Engineer: What surface of the target does the binder cover?

Analyst: A patch of loops, strands and helices on the DNA polymerase III epsilon subunit from Petrotogaceae, where aromatic side chains lie among charged ones. The structures are models, and every verdict on whether an edit helps, harms or maintains binding is computed, not measured.

Engineer: Here is the target, possibly a single domain of the protein: MLEIQNNVFLAFDLETTGLSPEYGDRIIEIAAIPIFNKKIKFKYSFHTLVNPMIFIPGEVSRFHKLNNEDVSQAPLLIDVFPRFKEYIDDSILVSHNAKMDLRFLDIAAKESGMFSIDNYYIDTLEVSKYFLESGPYNLEHLSNKFNLGINKFHRAWDDALATARLFQKYINLFSLKALENFIRKWGD

The starting minibinder, with 63 residues, is: MTEQEKYFAYGEAAQANARKHNITFAEVIKRVDAGLYPGTPTSAPPRDGEEILREIYEESQRQ

Computed backbone of the complex, before any changes:
Amino acid sequence: MLEIQNNVFLAFDLETTGLSPEYGDRIIEIAAIPIFNKKIKFKYSFHTLVNPMIFIPGEVSRFHKLNNEDVSQAPLLIDVFPRFKEYIDDSILVSHNAKMDLRFLDIAAKESGMFSIDNYYIDTLEVSKYFLESGPYNLEHLSNKFNLGINKFHRAWDDALATARLFQKYINLFSLKALENFIRKWGD
Amino acid sequence: MTEQEKYFAYGEAAQANARKHNITFAEVIKRVDAGLYPGTPTSAPPRDGEEILREIYEESQRQ
């Protein structure tokens, strides 16, 4: 089914106005970094801020250092989502706690008048819980545990890069063949 | 624009190039990393991959 040299794995992360897209929280930043042949391909990455058209609470702004002014000049989601969907094409998505991100993307698709993303994906949180004896399994802890070299979090680029490096680590520790058992399809 | 912002533009353009020429994103990455503009014979002298990405991006911007 999958061969390392023939597939792009795309590590991605979203920053949002909150945790609940069904209660009105929206995407404010998207980052995606391709992995091909076990190597991170920085020069082929995707990144954008997104204007959510809603207020960003002070607690959230202090957390990721993005304020309403930063995002008010960013493109609207209806303009961003088609670009992102075209960019990801048929790549195998990689995300830490992927169902959270994919729920935000489902709402983004609906609001953009487009079909949902239905790519195959691997959730590095799921992989972590399966292979590692104990937690914590959050991205910051795992970055420190495996010395991934990421010390800043809560911005989509840094979190996507940590996810990419974690995935590389898991390919080396467990093999890509074993990781294929964690490939899921969203939205079936 | 910054070096990083340039790579974001290059990334989208590279995927668009793959779709336009009915080849995969993986194939574009593989060829450019080998120093070959997509479609160039494999015997051609390798070029700088970033220059190739810039050319792909510039082509994507032509009217």
């Amino acid at each position: 089914m999958l061969e390392i040299q023939n597939n792009v794995f795309l590590a991605f992360d979203l920053e949002t106005t909150g945790l609940s897209p069904e209660y009105g929280d929206r995407i404010i930043e998207i980052a995606a970094i391709p992995i091909f042949n076990k190597k991170i391909k920085f020069k082929y990455s995707f990144h954008t801020l997104v204007n959510p058209m809603i207020f960003i609470p002070g607690e959230v702004s202090r957390f990721h250092k993005l304020n309403n002014e930063d995002v008010s000049q960013a493109p609207l989601l209806i303009d961003v989502f088609p670009r992102f969907k075209e960019y990801i094409d048929d790549s195998i998505l990689v995300s830490h706690n992927a169902k959270m991100d994919l729920r935000f993307l489902d709402i983004a698709a609906k609001e953009s008048g487009m079909f949902s993303i239905d790519n195959y994906y691997i959730d590095t949180l799921e992989v972590s819980k399966y292979f590692l004896e104990s937690g914590p399994y959050n991205l910051e802890h795992l970055s420190n545990k495996f010395n991934l070299g990421i010390n800043k979090f809560h911005r989509a680029w840094d979190d996507a890069l940590a996810t990419a490096r974690l995935f590389q680590k898991y390919i080396n520790l467990f093999s890509l063949k074993a990781l294929e058992n964690f490939i899921r399809k969203w939205g079936d | 624009m910054t070096e990083q912002e340039k790579y974001f533009a290059y990334g989208e353009a590279a995927q668009a190039n793959a779709r336009k020429h009915n080849i995969t994103f993986a194939e574009v990455i593989k060829r450019v990393d080998a120093g070959l503009y997509p479609g160039t014979p494999t015997s051609a002298p390798p070029r700088d991959g970033e220059e190739i990405l810039r050319e792909i991006y510039e082509e994507s911007q032509r009217q």

Call the best design so far the template, beginning with this one. Is the Ile29Val mutant worse at binding than the template?

Analyst: Yes, it is predicted to be worse. Ile29, in the binder's second helix, lies against the target's Phe36, Lys41 and Tyr44. Valine keeps the aromatic contacts and touches the target's Val8, but no longer reaches Lys41. Being a carbon shorter, it probably fills this space less well. Ile29 stays.

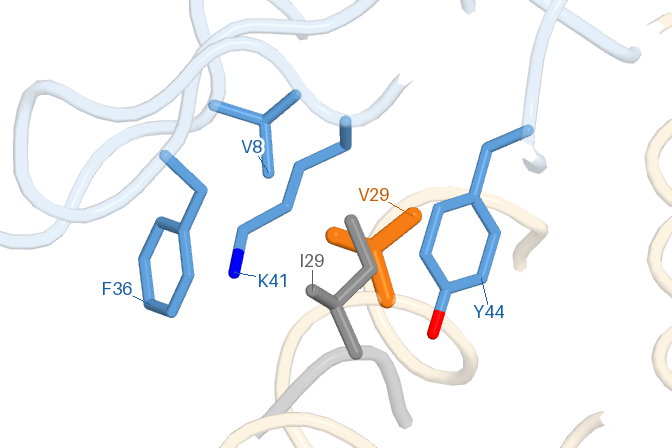
Ile29Val beside the target's Val8, Phe36, Lys41 and Tyr44, with the old side chain gray, the new one orange and target residues blue. Dashes in these pictures mark polar contacts in a single prediction; the discussion ignores those that don't recur across predictions.

Engineer: Does Tyr7Glu together with Glu12Trp tend to improve or spoil binding?

Analyst: It is predicted to spoil it badly. Both sit in the binder's first helix. Tyr7 rests on the target's Lys43, whereas glutamate only grazes Ser45. Glu12 touches the target's Phe46 and forms a salt bridge with Arg83. Tryptophan gives up that charge pairing, though it lies against Phe46, Arg83, Glu86 and Tyr87 and hydrogen bonds to Glu86. Elsewhere, the binder's Phe8 and Phe25 lose the target's Ser45 and Pro34, respectively. The new contacts apparently do not make up for the losses, and neither edit is kept.

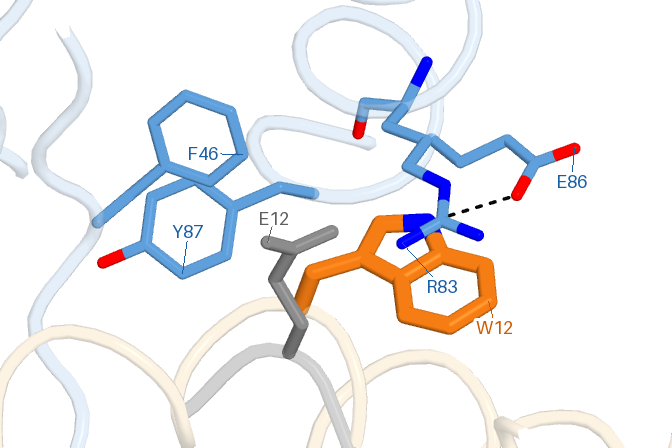
Glu12Trp with the target's Phe46, Arg83, Glu86 and Tyr87.

Engineer: Suppose we introduce Gln4Arg, Phe8Val and Glu27Arg. What happens to binding?

Analyst: Predicted binding increases. In the first helix, Gln4 only brushes the target's Trp157, while arginine lies against both Trp157 and His47. Its flat, charged end suits aromatic rings, although it comes near the target's similarly charged Arg155. Phe8 covers the target's Ser45, Phe46, His47 and Trp157; the smaller valine keeps His47. Position 27, in the second helix, has no lasting contact either way.

The neighbors adjust too. The binder's Tyr7 gains the target's Phe42 and Trp157, and its Tyr10 gains Lys43. Meanwhile its Glu12 loses Phe46 and Arg83, and its Gln15 loses a hydrogen bond to the Tyr87 backbone. Removing the bulky ring may let the helix settle differently, but no single edit can be credited. All three enter the template.

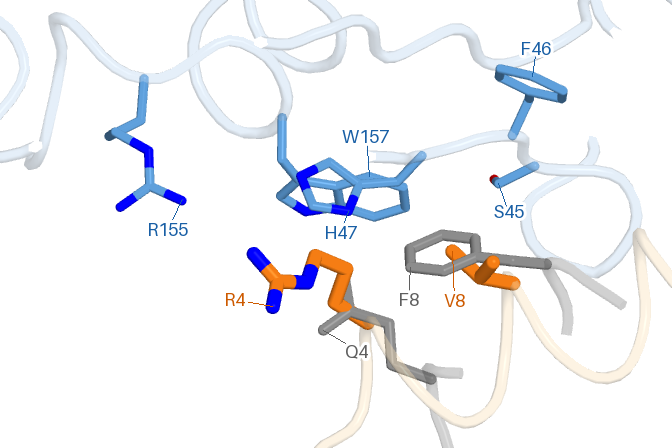
Phe8Val and Gln4Arg with the target's Ser45, Phe46, His47, Arg155 and Trp157.

Engineer: I only want mutants that improve binding. Does Gln15Asn with Glu50Leu qualify?

Analyst: It doesn't; predicted binding falls sharply. In the template, Gln15 in the first helix touches the target's Tyr87, and Glu50 in the third forms a salt bridge with the target's Lys43. Asparagine has less reach and leucine has no charge, so either could matter. The mutant cannot be placed reliably on the target, which leaves its contacts unknown. The template stands.

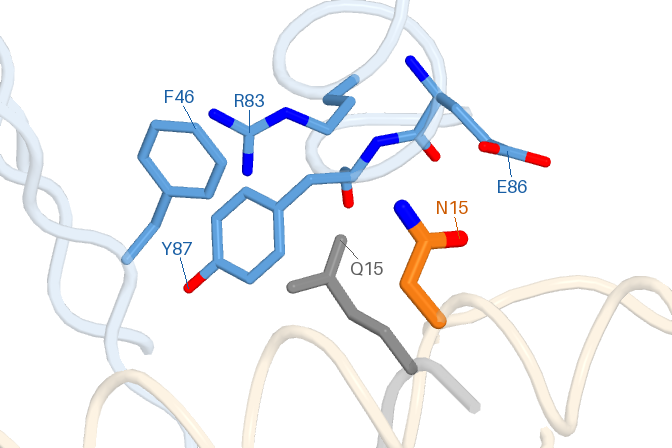
Gln15Asn near the target's Phe46, Arg83, Glu86 and Tyr87.

Engineer: What is the expected affinity change for Tyr7Phe, Asp33Glu and Leu53Met together?

Analyst: A large predicted decrease, with no dependable bound arrangement. The template's Tyr7 lies against the target's Phe42, Lys43 and Trp157. Its Asp33, in the second helix, touches Phe36 and pairs with Lys41, and its Leu53, in the third, rests on Lys43 and Tyr44. The edits look mild: a hydroxyl removed, an acid lengthened, a branched side chain made flexible. Their combined cost suggests a close fit somewhere among these sites. None is kept.

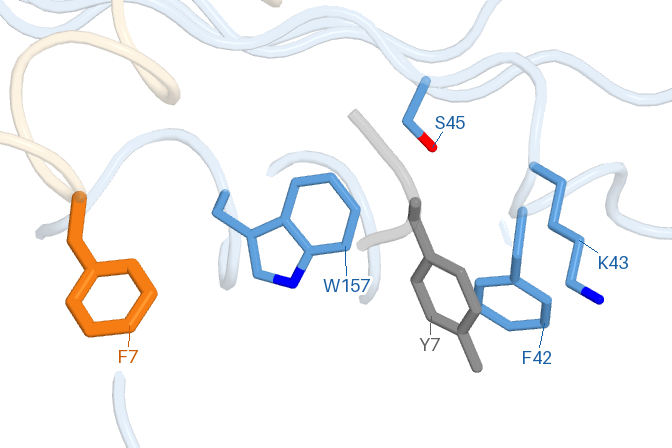
Tyr7Phe, laid onto the template's pose, with the target's Phe42, Lys43, Ser45 and Trp157.

Engineer: How do Tyr10Asp, Lys30Tyr and Glu50Asp look for binding?

Analyst: Very poor in the prediction, and again the placement is uncertain. The template's Tyr10 and Glu50 both engage the target's Lys43, by ring contact and by salt bridge. Its Lys30, in the second helix, touches the target's Phe36 and hydrogen bonds to the backbone of Asn6. Short aspartates may fail to reach Lys43, and a rigid tyrosine may be a poor stand-in for a flexible lysine. These effects cannot be separated, and all three edits are dropped.

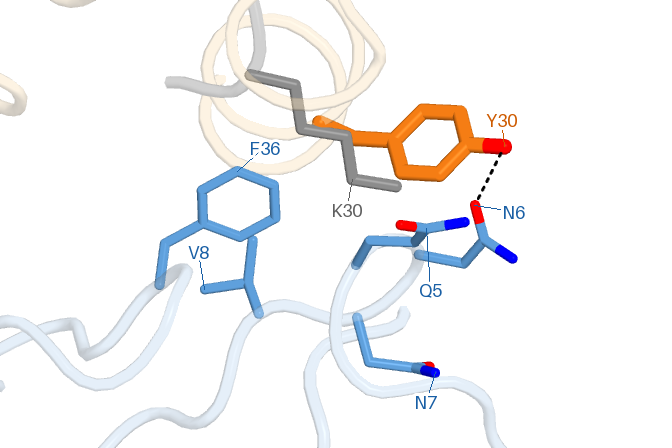
Lys30Tyr near the target's Gln5, Asn6, Asn7, Val8 and Phe36.

Engineer: Is the Ser60Ala mutant worse at binding than the template?

Analyst: No, it is predicted to be better. Position 60 is in the binder's third helix, and neither side chain holds a contact with the target, so the interface does not explain the gain. Alanine favors helices more than serine does and may steady the fold. Ala60 joins the template.

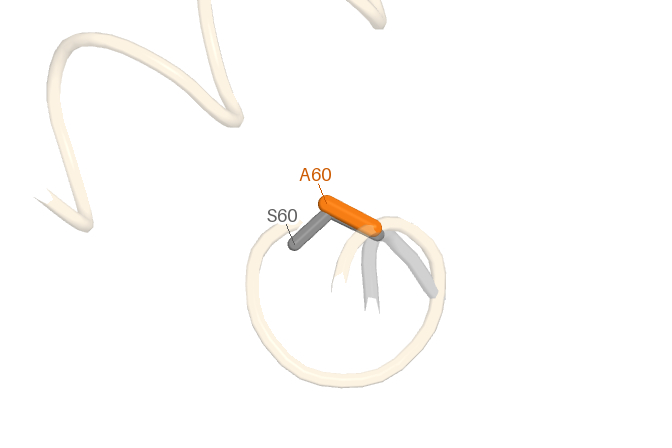
Ser60Ala, with no target residue close enough to be drawn.

Engineer: Does Lys30Arg tend to improve or spoil binding?

Analyst: It seems to do neither in the prediction. Arginine keeps the binder's contact with the target's Phe36 but loses the hydrogen bond to the Asn6 backbone. That suggests the bond is dispensable when a long, positive side chain still lies on the ring. The template keeps Lys30.

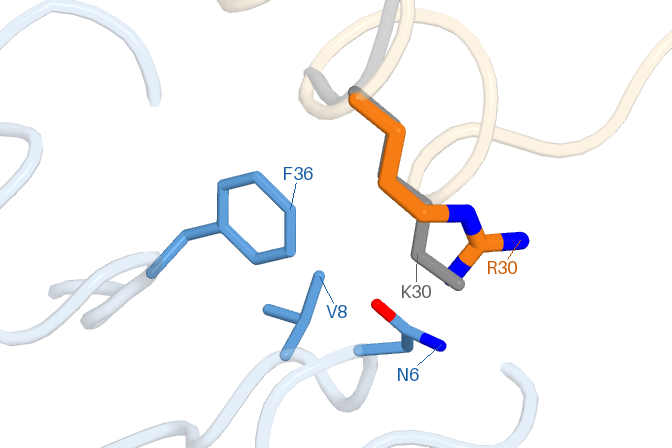
Lys30Arg with the target's Asn6, Val8 and Phe36.

Engineer: If we introduce Ala14Gly and Leu53Phe, what happens to binding?

Analyst: Predicted binding decreases greatly. The methyl group of Ala14, in the first helix, rests on the target's Tyr44. Glycine loses that contact and also tends to loosen helices. Phenylalanine at 53 touches the target's Lys43 and Tyr44 just as leucine does. The visible loss is therefore at 14, though the larger ring at 53 could also fit awkwardly. Neither is adopted.

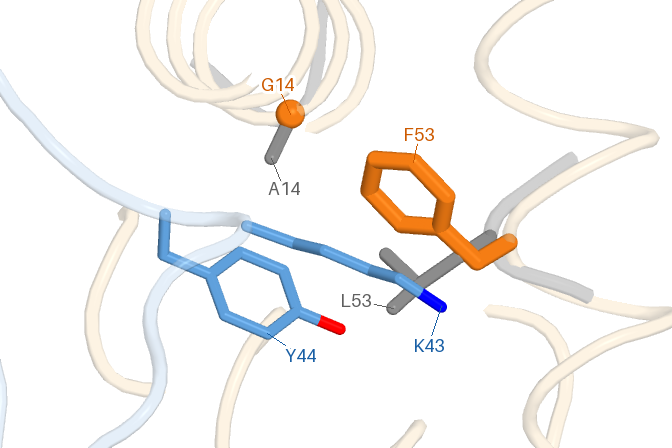
Leu53Phe and Ala14Gly with the target's Lys43 and Tyr44.

Engineer: Does Tyr7Arg qualify as an improvement?

Analyst: It doesn't; predicted binding goes far down, and no trustworthy placement emerges. Here a single edit is responsible. The binder's tyrosine presents a ring to the target's Phe42, Lys43 and Trp157, while arginine would remove that ring and bring positive charge near the lysine. The glutamate and phenylalanine mutants also fared badly, albeit with other edits, so the site may prefer tyrosine specifically. Tyr7 stays.

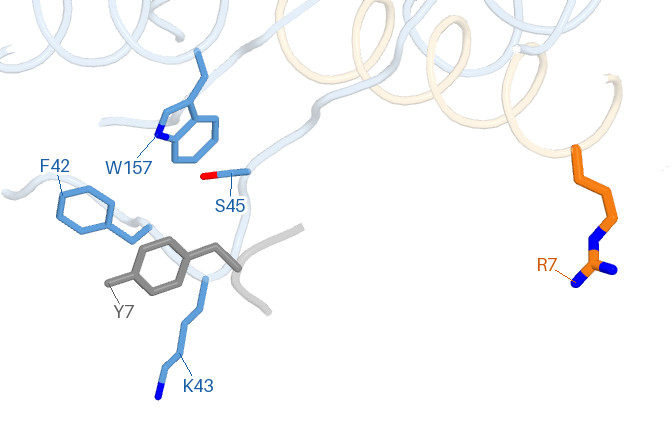
Tyr7Arg, laid onto the template's pose, with the target's Phe42, Lys43, Ser45 and Trp157.

Engineer: What affinity change is expected for Arg4Met, Gly11Asp and Arg19Asn?

Analyst: A steep decrease is expected, without a reliable model of the complex. All three are in the first helix. In the template, Arg4 lies on the target's His47 and Trp157, Arg19 pairs with Glu86, and Gly11 makes a backbone-to-backbone hydrogen bond with Lys43. So close an approach may leave no room for a side chain at 11. That makes aspartate a plausible culprit, but it is not tested alone. The template is unchanged.

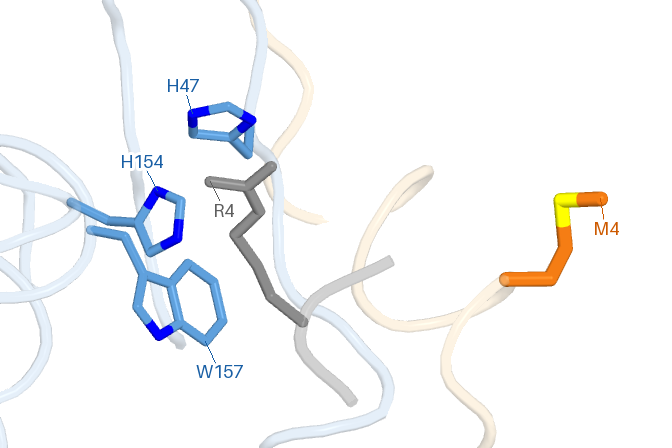
Arg4Met, laid onto the template's pose, with the target's His47, His154 and Trp157.

Engineer: How does the combination of Phe25Tyr, Lys30Arg and Asp33Ser look?

Analyst: Poor; predicted binding deteriorates markedly. In the second helix, tyrosine at 25 keeps phenylalanine's contacts with the target's Tyr44 and Tyr87 and adds a hydrogen bond to the Tyr44 backbone. Arg30 again keeps Phe36 and loses Asn6. Ser33 still touches Phe36, but the salt bridge to Lys41 becomes a hydrogen bond. The binder shifts, and its Val8 loses a contact it has in the template, with the target's Ser45. Since Lys30Arg alone is neutral, suspicion falls on the added hydroxyl at 25 or the missing charge at 33. None carries forward.

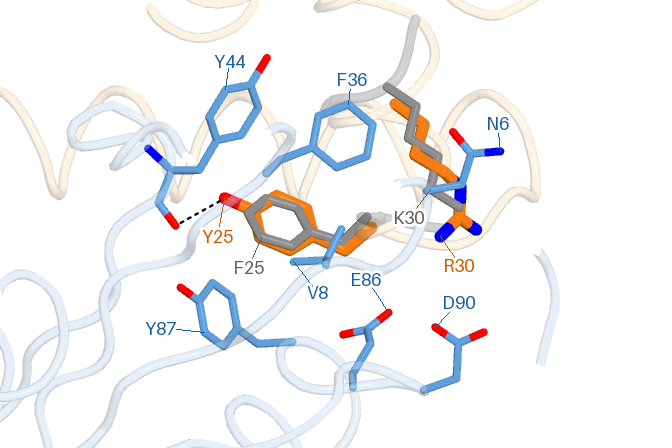
Lys30Arg and Phe25Tyr with the target's Asn6, Val8, Phe36, Tyr44, Glu86, Tyr87 and Asp90.

Engineer: Is the mutant with Phe25Leu and Thr40Ser worse than the template?

Analyst: No, its predicted binding is better. Leucine at 25 stays against the target's Tyr87 and lets go of Tyr44. Position 40, in a binder loop, has no persistent target contact before or after. A lost contact does not account for the gain, though a smaller hydrophobic side chain that favors helices may sit more comfortably. The edits share the credit, and both enter the template.

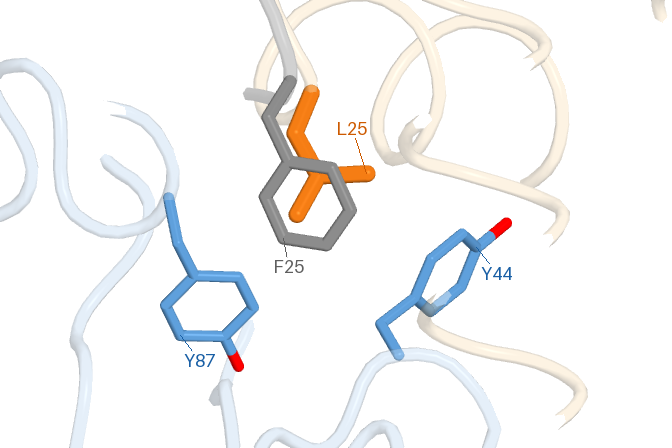
Phe25Leu with the target's Tyr44 and Tyr87.

Engineer: Do Ala14Gly, Arg19Phe and Lys30Arg together tend to improve or spoil binding?

Analyst: They are predicted to spoil it severely, leaving the binder's position uncertain. The template's Ala14 touches the target's Tyr44, its Arg19 pairs with Glu86, and its Lys30 meets Asn6 and Phe36. Lys30Arg was harmless on the previous template, while Ala14Gly now appears in a second heavy loss. That points toward the glycine, although a hydrophobic ring at 19 could contribute. The template stays as it is.

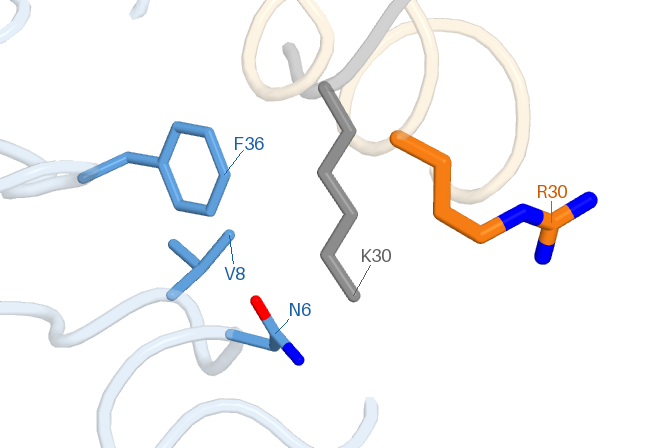
Lys30Arg, laid onto the template's pose, with the target's Asn6, Val8 and Phe36.

Engineer: Suppose we introduce Arg19Ala. What happens to binding?

Analyst: Predicted binding stays about the same. The binder's salt bridge to the target's Glu86 disappears, and alanine makes no lasting contact in its place. The pairing apparently adds little, or alanine's helix preference offsets it. Losing that bridge is thus unlikely to explain the poor mutants with asparagine or phenylalanine here. Arg19 stays.

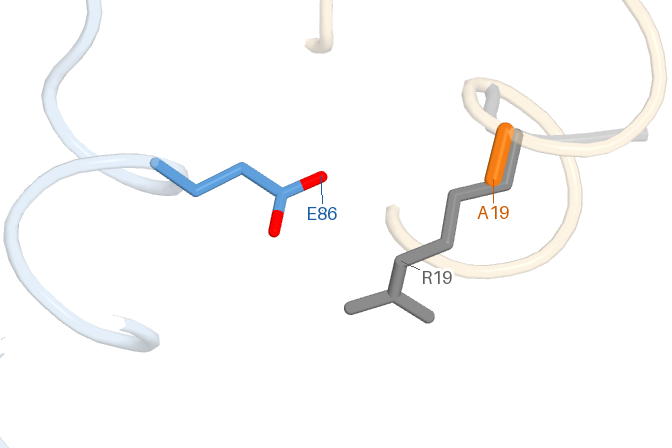
Arg19Ala with the target's Glu86.

Engineer: Which design comes out best overall?

Analyst: The template carrying Gln4Arg, Phe8Val, Phe25Leu, Glu27Arg, Thr40Ser and Ser60Ala. It is predicted to bind far better than the start, and its interface is modelled with confidence.

Its sequence is: MTEREKYVAYGEAAQANARKHNITLARVIKRVDAGLYPGSPTSAPPRDGEEILREIYEEAQRQ

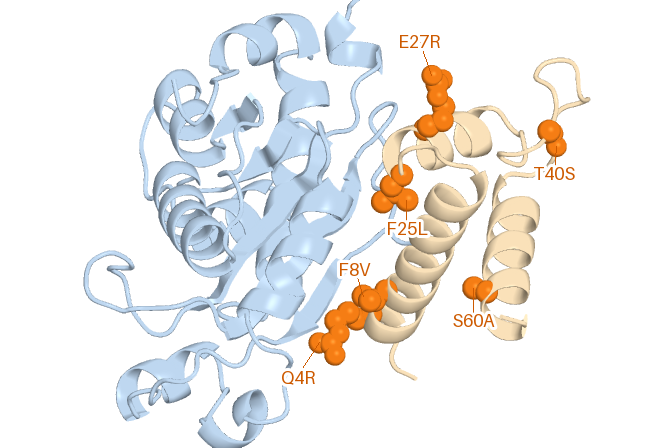
The whole final complex, with the target pale blue, the binder pale orange and side chains that differ from the start as orange spheres.

Engineer: So what does this target want from a binder?

Analyst: The predictions favor a close fit around the target's Lys43 and Tyr44. The binder meets Lys43 with Tyr7, Tyr10, the backbone of Gly11 and the charge of Glu50, and meets Tyr44 with the nonpolar Ala14, Ile29 and Leu53. To one side, long Arg4 and small Val8 cover the target's His47, with Arg4 and Tyr7 on Trp157. To the other, Gln15 and Leu25 lie on the target's Tyr87, and Asp33 supplies an acid for Lys41.

On the binder, single edits argue against arginine at 7 and valine at 29, and in favor of alanine at 60, away from the interface. Position 19 tolerates alanine, and 30 tolerates arginine. On the weaker evidence of combined edits, the predictions favor keeping 11 free of a side chain, using aliphatic residues at 8 and 25, avoiding glycine at 14, and leaving the acids at 33 and 50 unchanged in both length and charge.